# Substitutions in a nanobody against Mycoplasma ribonuclease P protein

The target is the protein component of ribonuclease P from Mycoplasma, part of the enzyme that trims the 5′ end of precursor transfer RNA.

Target sequence: MKKKYRLLKRPDFEKTLKRGTKVSSSNFICYYLKDLSSLNIRIGIIIPKKKCKSSPNRKYLKRLFWAFSREENLNFFPKVKCVFFYRSEFLQNFSKKRVNFEEMRLDFLSVVLRIENRVNK

The site combines a helix near the C terminus, carrying E102 through N120, with the mostly looped stretch from E71 to K79. It presents hydrophobic side chains, including F76, L106, L109 and L113, among charged and polar ones. The binder is a nanobody of 115 residues, numbered sequentially along the chain rather than by an antibody scheme.

Starting design: QVQLVESGGALVQPGGSLRLSCAASGFIFNALLMRWYRQAPGKEREWVAGMRYISGRISYEDSVKGRFTISRDDARNTVYLQMNSLKPEDTAVYYCNVFNSREYWGQGTQVTVSS

A model of the two together, with the target as the first chain:
């Protein structure tokens, strides 16, 4: 995923989590905050150690998340900051062999589209 | 339930124009995202253009900006791709894609740009 769509700075994560609006789906929780100062949607993912203690699994789950975030899914969206989490239930039952990539990709897409609908009011 | 049928693919000379159509049946008003993809022989399917139903926001892949235009006709339940200034590298099967909680694909229409 191109760097222009990534949320990179710690203060941006903290502000979005503190002041953002929550959206939930089957696999994700996302906090978003409207940001007119940005040219693009900006997305970050957090996988807390207390929810997923295995470092290799956290790395895998981050790579998996970025695979959902293909450019064509992002270049429609309004200027917002987003911080994603995998839901606790997903992480508790996580197995690399049971990952349904397509279902998760579509779930991610539904979240970002719902955010756009709410922001473009 | 939902069916997408593309049409309008043809053989054209470089510099020519085509308009592709994607007729949808089964539903119209729930489409959140309408997209065109293309796949050249031996290559991965790639995104070309997209349109949001509610906001009307449109975006294009860089190599087609200024040459291709996505549009829609709600009365006909149809999405269009107007392709101008066609180049040999635009040769591909073009697919319509609609997303509304589920993802739907058409069967594709062949576009060939050759002398």
């Amino acid at each position: 995923m191109k760097k222009k769509y990534r949320l990179l700075k710690r203060p941006d994560f903290e502000k979005t989590l503190k002041r953002g609006t929550k959206v939930s789906s089957s696999n994700f929780i996302c906090y978003y905050l409207k940001d007119l100062s940005s040219l693009n949607i900006r997305i970050g993912i957090i996988i807390p150690k207390k929810k997923c203690k295995s470092s290799p699994n956290r790395k895998y789950l981050k790579r998996l998340f970025w695979a959902f975030s293909r450019e064509e899914n992002l270049n429609f969206f309004p200027k917002v900051k987003c911080v994603f989490f995998y839901r606790s239930e997903f992480l508790q039952n996580f197995s690399k062999k049971r990952v349904n990539f397509e279902e998760m990709r579509l779930d991610f897409l539904s979240v970002v589209l719902r955010i756009e609908n709410r922001v473009n009011k | 339930q939902v069916q997408l049928v593309e049409s309008g693919g043809a053989l054209v000379q470089p510099g020519g124009s085509l308009r592709l159509s994607c007729a949808a049946s089964g539903f119209i008003f729930n489409a959140l995202l309408m997209r065109w993809y293309r796949q050249a022989p031996g290559k991965e399917r790639e995104w070309v253009a997209g349109m949001r139903y509610i906001s009307g926001r449109i975006s294009y892949e860089d190599s087609v900006k200024g040459r291709f235009t996505i549009s829609r006709d709600d009365a006909r339940n149809t999405v269009y791709l107007q392709m101008n200034s066609l180049k040999p590298e635009d040769t591909a099967v073009y697919y319509c894609n609609v997303f509304n909680s589920r993802e739907y694909w058409g069967q594709g229409t062949q576009v060939t740009v050759s002398s």

Every structure and every effect on binding described here comes from computation, with no experimental measurement behind it. Each mutant is built on the running best and compared with it. All substitutions are in the binder.

## R52L

R52L, in CDR2, moves predicted binding upward. The original arginine lies against the target's F76 and L113 and forms a salt bridge with E116. Leucine gives up the bridge and the L113 contact but still rests against F76 and E116.

Since the design improves without that charge pair, the position probably values hydrophobic packing more. A salt bridge can return little when both partners must shed water to form it. R52L is carried forward.

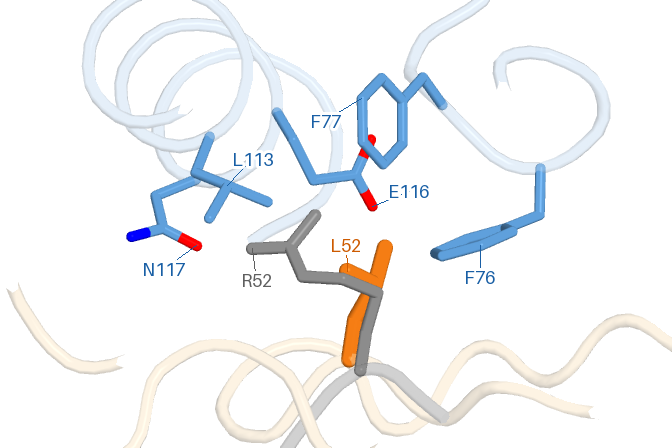
R52L beside target F76, F77, L113, E116 and N117, with the old side chain in gray, the new one in orange and the target's residues in blue. Dashes in these pictures mark polar contacts in a single prediction; only those that persist from model to model count as bonds in the text.

## R35A

With R35A, in CDR1, binding is expected to fall far below that of the running best. In the design carrying L52, the binder's R35 forms a salt bridge with the target's E72. Alanine has neither the reach nor the charge to replace it, and the mutant cannot be placed reliably on the target. This arginine appears to help hold the binder against the acidic loop, and it stays.

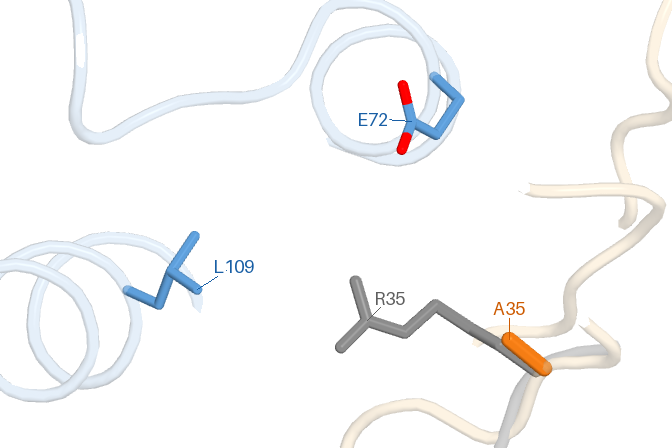
R35A with target E72 and L109.

## F99Y

Predicted binding after F99Y is about the same. F99, in CDR3, sits along the target helix against L106, L109, S110 and L113. Tyrosine keeps the leucine contacts but loses S110, and the binder's L32 also comes away from L113.

The shared aromatic ring seems to do the useful work on this greasy surface, with no evident gain from the hydroxyl. The running best keeps F99.

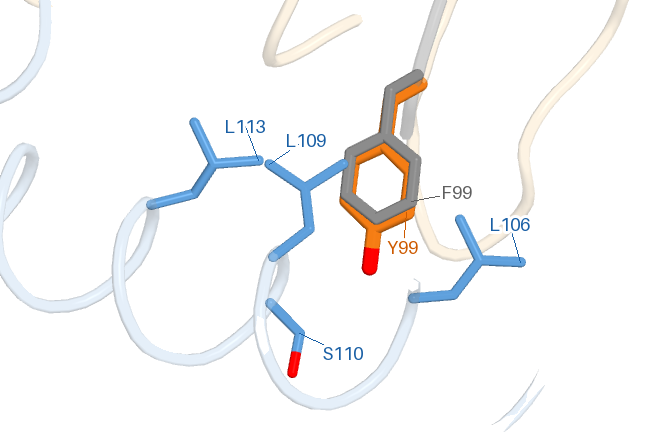
F99Y with target L106, L109, S110 and L113.

## L33P

L33P lowers predicted binding. The CDR1 leucine touches both F76 and L109 of the target, linking the two parts of the site. With proline there, the model finds no dependable binding arrangement.

Proline is shorter, restricts the backbone and lacks an amide hydrogen, so either lost packing or a distorted CDR1 could be responsible. L33 remains.

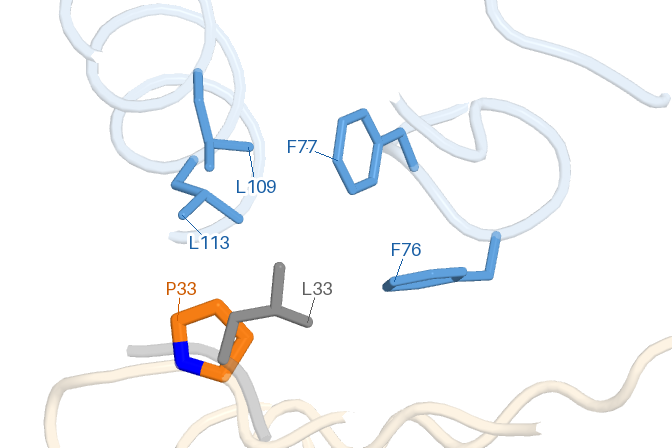
L33P with target F76, F77, L109 and L113, the mutant laid onto the earlier design's pose.

## R35S and S59F

Once R35S and S59F are made together, binding is expected to drop sharply. Serine at 35 cannot reproduce the arginine's salt bridge with target E72. In CDR2, phenylalanine puts a large ring where S59 lies against target F76. How this mutant would sit on the target is uncertain.

Losing R35 could be enough to explain the result, given R35A, but the effect of S59F cannot be separated out. Neither substitution is kept.

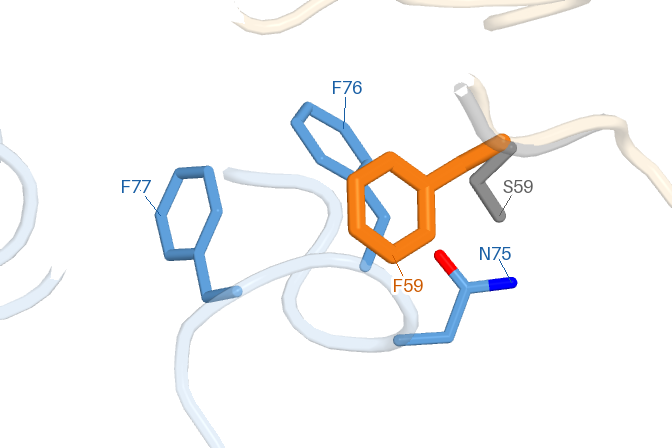
S59F with target N75, F76 and F77, the mutant laid onto the earlier design's pose.

## E103R

Modelled binding after E103R is much weaker. E103, in CDR3, forms a salt bridge with the target's R105 and touches L106, although it also lies near the like-charged E102.

Arginine might seem a good partner for E102, but it replaces the attraction to R105 with a likely repulsion, and no trustworthy pose emerges. The pairing with R105 appears to outweigh the acidic neighbor. E103 is retained.

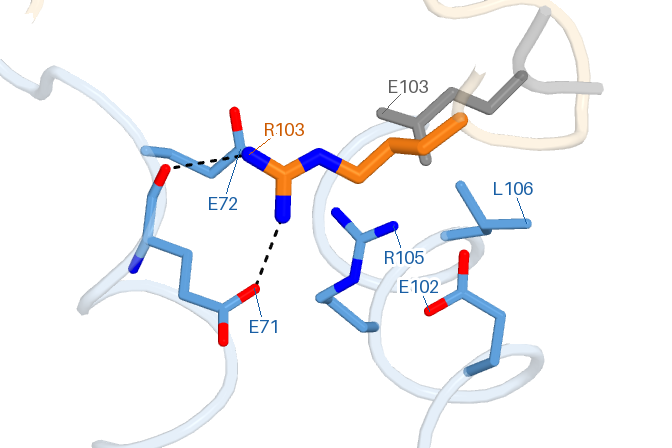
E103R with target E71, E72, E102, R105 and L106.

## L32R and I58D

The pair L32R and I58D raises predicted binding. In CDR1, arginine touches the target's L113 as leucine did, which its long aliphatic stem allows. In CDR2, I58 has no consistent contact with the target, and the aspartate only grazes F76.

Both substitutions trade a hydrophobic side chain for a charged one, yet neither shows a new salt bridge. The contacts do not explain the gain, and it cannot be assigned to either alone. Both enter the running best.

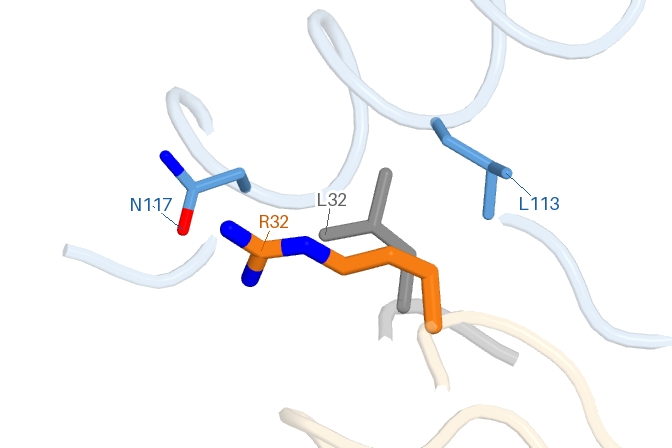
L32R with target L113 and N117.

## E103G

With E103G, binding is expected to be far weaker than in the running best. Glycine removes the side chain that pairs with target R105 and rests against L106, and the binder no longer settles into a reliable pose.

Unlike arginine, glycine brings no positive charge toward R105. The two results together suggest that the glutamate's own interactions matter, although glycine may also loosen CDR3. E103 stays.

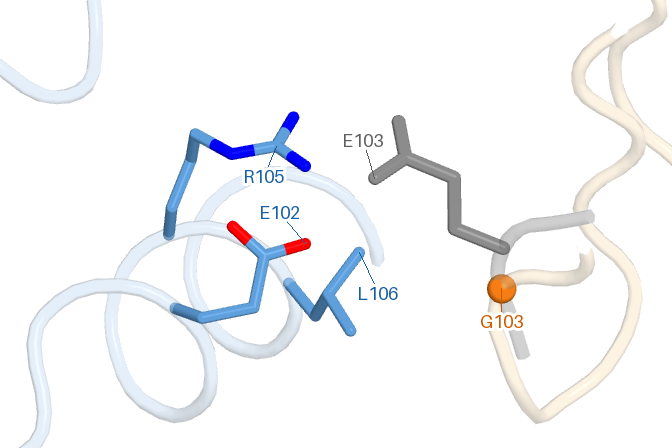
E103G with target E102, R105 and L106.

## S59Y

Binding after S59Y is predicted to be weaker. In the running best, S59 makes a hydrogen bond to the target's N75 and touches N75 and F76. Tyrosine keeps only the F76 contact, and the binder's R32 loses touch with L113.

That distant change suggests that the bulky ring shifts the binder on the site. An aromatic neighbor on the target does not guarantee room for another ring. The substitution is dropped.

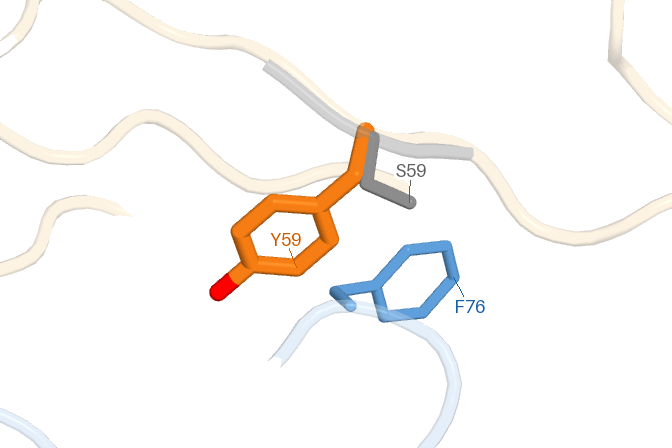
S59Y with target F76, the old binder laid onto the new pose.

## D58G

D58G sends predicted binding steeply downward. The aspartate only brushes target F76, and glycine has no lasting target contact.

So small a change in contacts does not account for so large a loss. One possibility is that glycine's flexibility unsettles CDR2, whose neighboring residues meet the target. The mutant favors aspartate over glycine, but does not show whether I58D caused the earlier gain. D58 is kept.

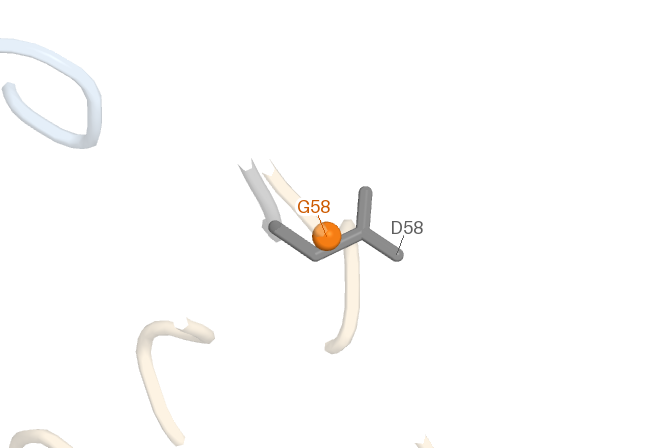
D58G, with no target residue close enough to be drawn.

## L52F

With L52F, binding is expected to rise far above that of the running best. Leucine lies against the target's F76, F77 and E116. Phenylalanine keeps F76 and E116 and reaches L113 in place of F77.

The framework also engages: binder Y37 makes a hydrogen bond to the backbone of target E71, R45 forms a salt bridge with E71, and W47 meets F76. Meanwhile, binder L33 leaves L109, and R57 loses its packing against F76 and its hydrogen bond to the F77 backbone.

The broad ring probably fills the space between F76 and L113 better, seating the binder so that its framework can reach the acidic loop. L52F is carried forward.

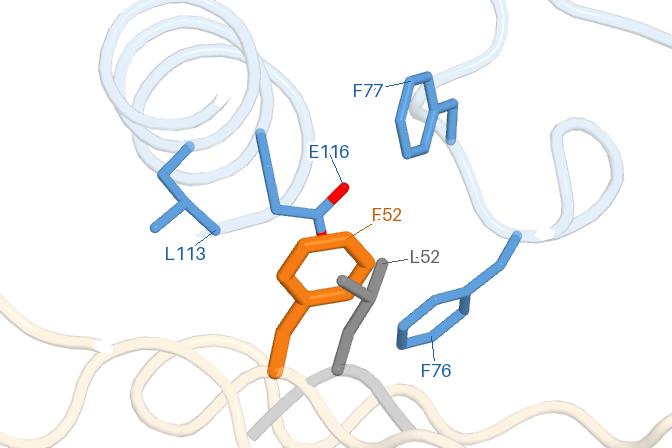
L52F with target F76, F77, L113 and E116.

## R35D and S59F

Predicted binding after R35D and S59F is much weaker. Aspartate turns the binder's salt bridge with target E72 into a likely repulsion, while phenylalanine again adds bulk beside target F76. The model gives no convincing placement for the complex.

The shares of the two substitutions are unknown, but every mutant lacking R35 has fared very poorly, now including one built with F52. Both are discarded.

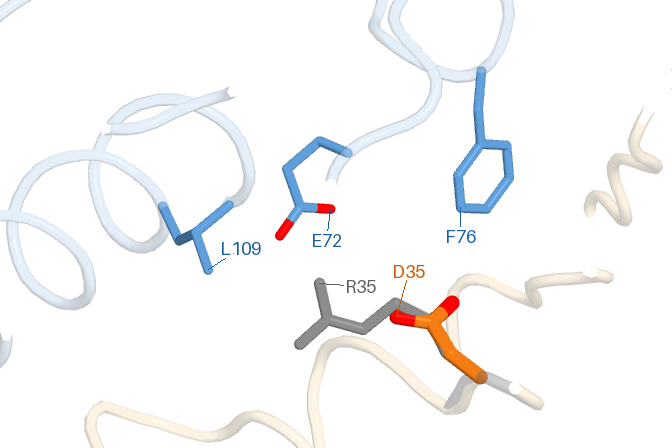
R35D with target E72, F76 and L109, the mutant laid onto the earlier design's pose.

## S59G

S59G improves predicted binding. In the running best, S59 rests against target F76 without its earlier hydrogen bond to N75. Glycine makes only a glancing contact with F76, and the binder's R57 comes away from N120.

No new contact explains the gain. Together with the loss on S59Y, it suggests that space is tight here, or that CDR2 benefits from a backbone shape that glycine permits. S59G joins the running best.

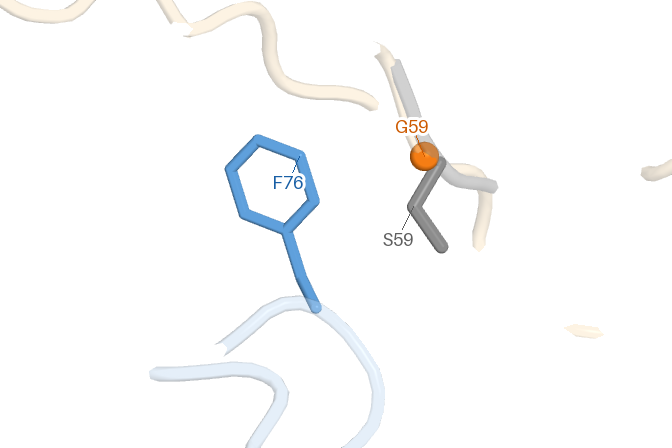
S59G with target F76.

## R57Y and D58N

Combining R57Y and D58N is expected to weaken binding greatly. R57, in CDR2, makes a hydrogen bond to the backbone of target F76 and a salt bridge with E116, despite lying near the positive K79. Tyrosine trades these for a hydrogen bond to N120. Asparagine at 58 skims F76 much as aspartate does.

Losing the arginine's link between the two parts of the site is a plausible cause. However, D58G shows that position 58 can matter while hardly touching the target, so either substitution may contribute. Neither is kept.

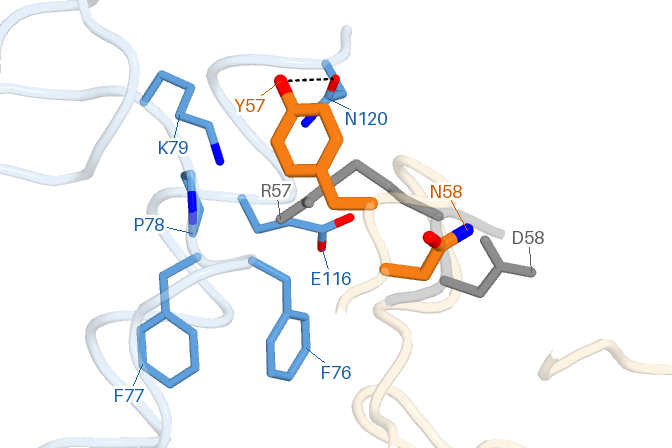
R57Y and D58N with target F76, F77, P78, K79, E116 and N120.

## F52N

Modelled binding after F52N is far weaker. Asparagine still touches the target's F76 and E116 and adds a hydrogen bond to E116, but it does not reach L113. The binder's R57 gains a hydrogen bond to the F77 backbone, while Y37 and R45 both lose hold of target E71.

The new hydrogen bonds apparently cannot make up for the ring and the framework contacts that accompany it. F52 stays.

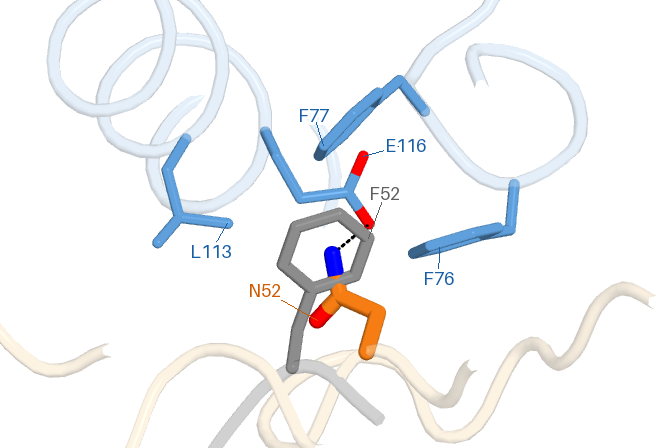
F52N with target F76, F77, L113 and E116.

## F52V

F52V brings a large fall in predicted binding. Valine touches target F76, F77 and E116, as leucine did, and misses L113. The contacts of binder Y37 and R45 with E71 disappear again.

Hydrophobicity alone therefore seems insufficient. The original arginine reached L113 too, so reach is not the whole explanation either: the position appears to favor a side chain that is both large and nonpolar. F52 is retained.

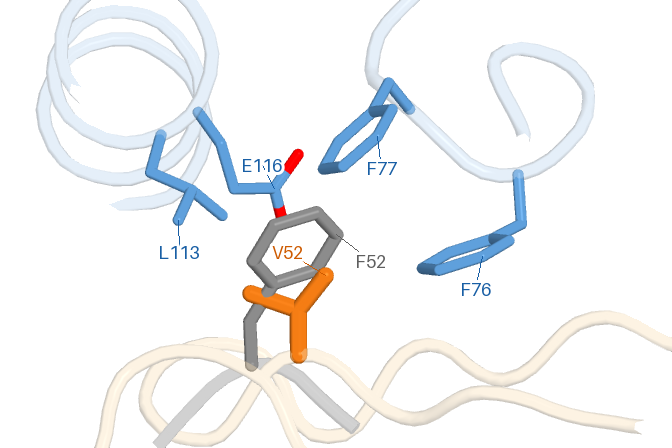
F52V with target F76, F77, L113 and E116.

## The best design and what the target favors

The best design overall is the S59G mutant, which differs from the start by L32R, R52F, I58D and S59G. Its predicted binding is far stronger than the starting design's, and its interface is modelled with confidence.

Final design: QVQLVESGGALVQPGGSLRLSCAASGFIFNARLMRWYRQAPGKEREWVAGMFYISGRDGYEDSVKGRFTISRDDARNTVYLQMNSLKPEDTAVYYCNVFNSREYWGQGTQVTVSS

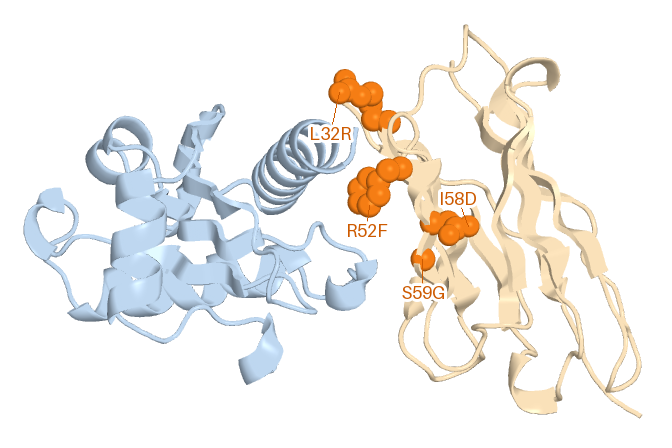
The whole final complex, with the target in pale blue, the binder in pale orange and the side chains that differ from the start as orange spheres.

The predictions favor a hydrophobic center on target F76 and the helix leucines. Phenylalanine is the best residue tried at binder position 52, between F76 and L113. Leucine suits position 33 beside F76, and an aromatic ring suits position 99 along L106, L109 and L113, where tyrosine does about as well as phenylalanine.

Around that center, they favor matched charges: binder R35 for target E72 and binder E103 for target R105. The best design also pairs R57 with E116 and uses framework Y37 and R45 to hold E71, though none of those binder residues is tested alone. Glycine is preferred at 59. R32 and D58 are worth keeping as a pair, even though their benefit is unexplained.

The predictions argue against removing or reversing the charges at 35 and 103, smaller or polar side chains at 52, proline at 33, glycine at 58, a bulky ring at 59, and replacing R57 and D58 together with tyrosine and asparagine.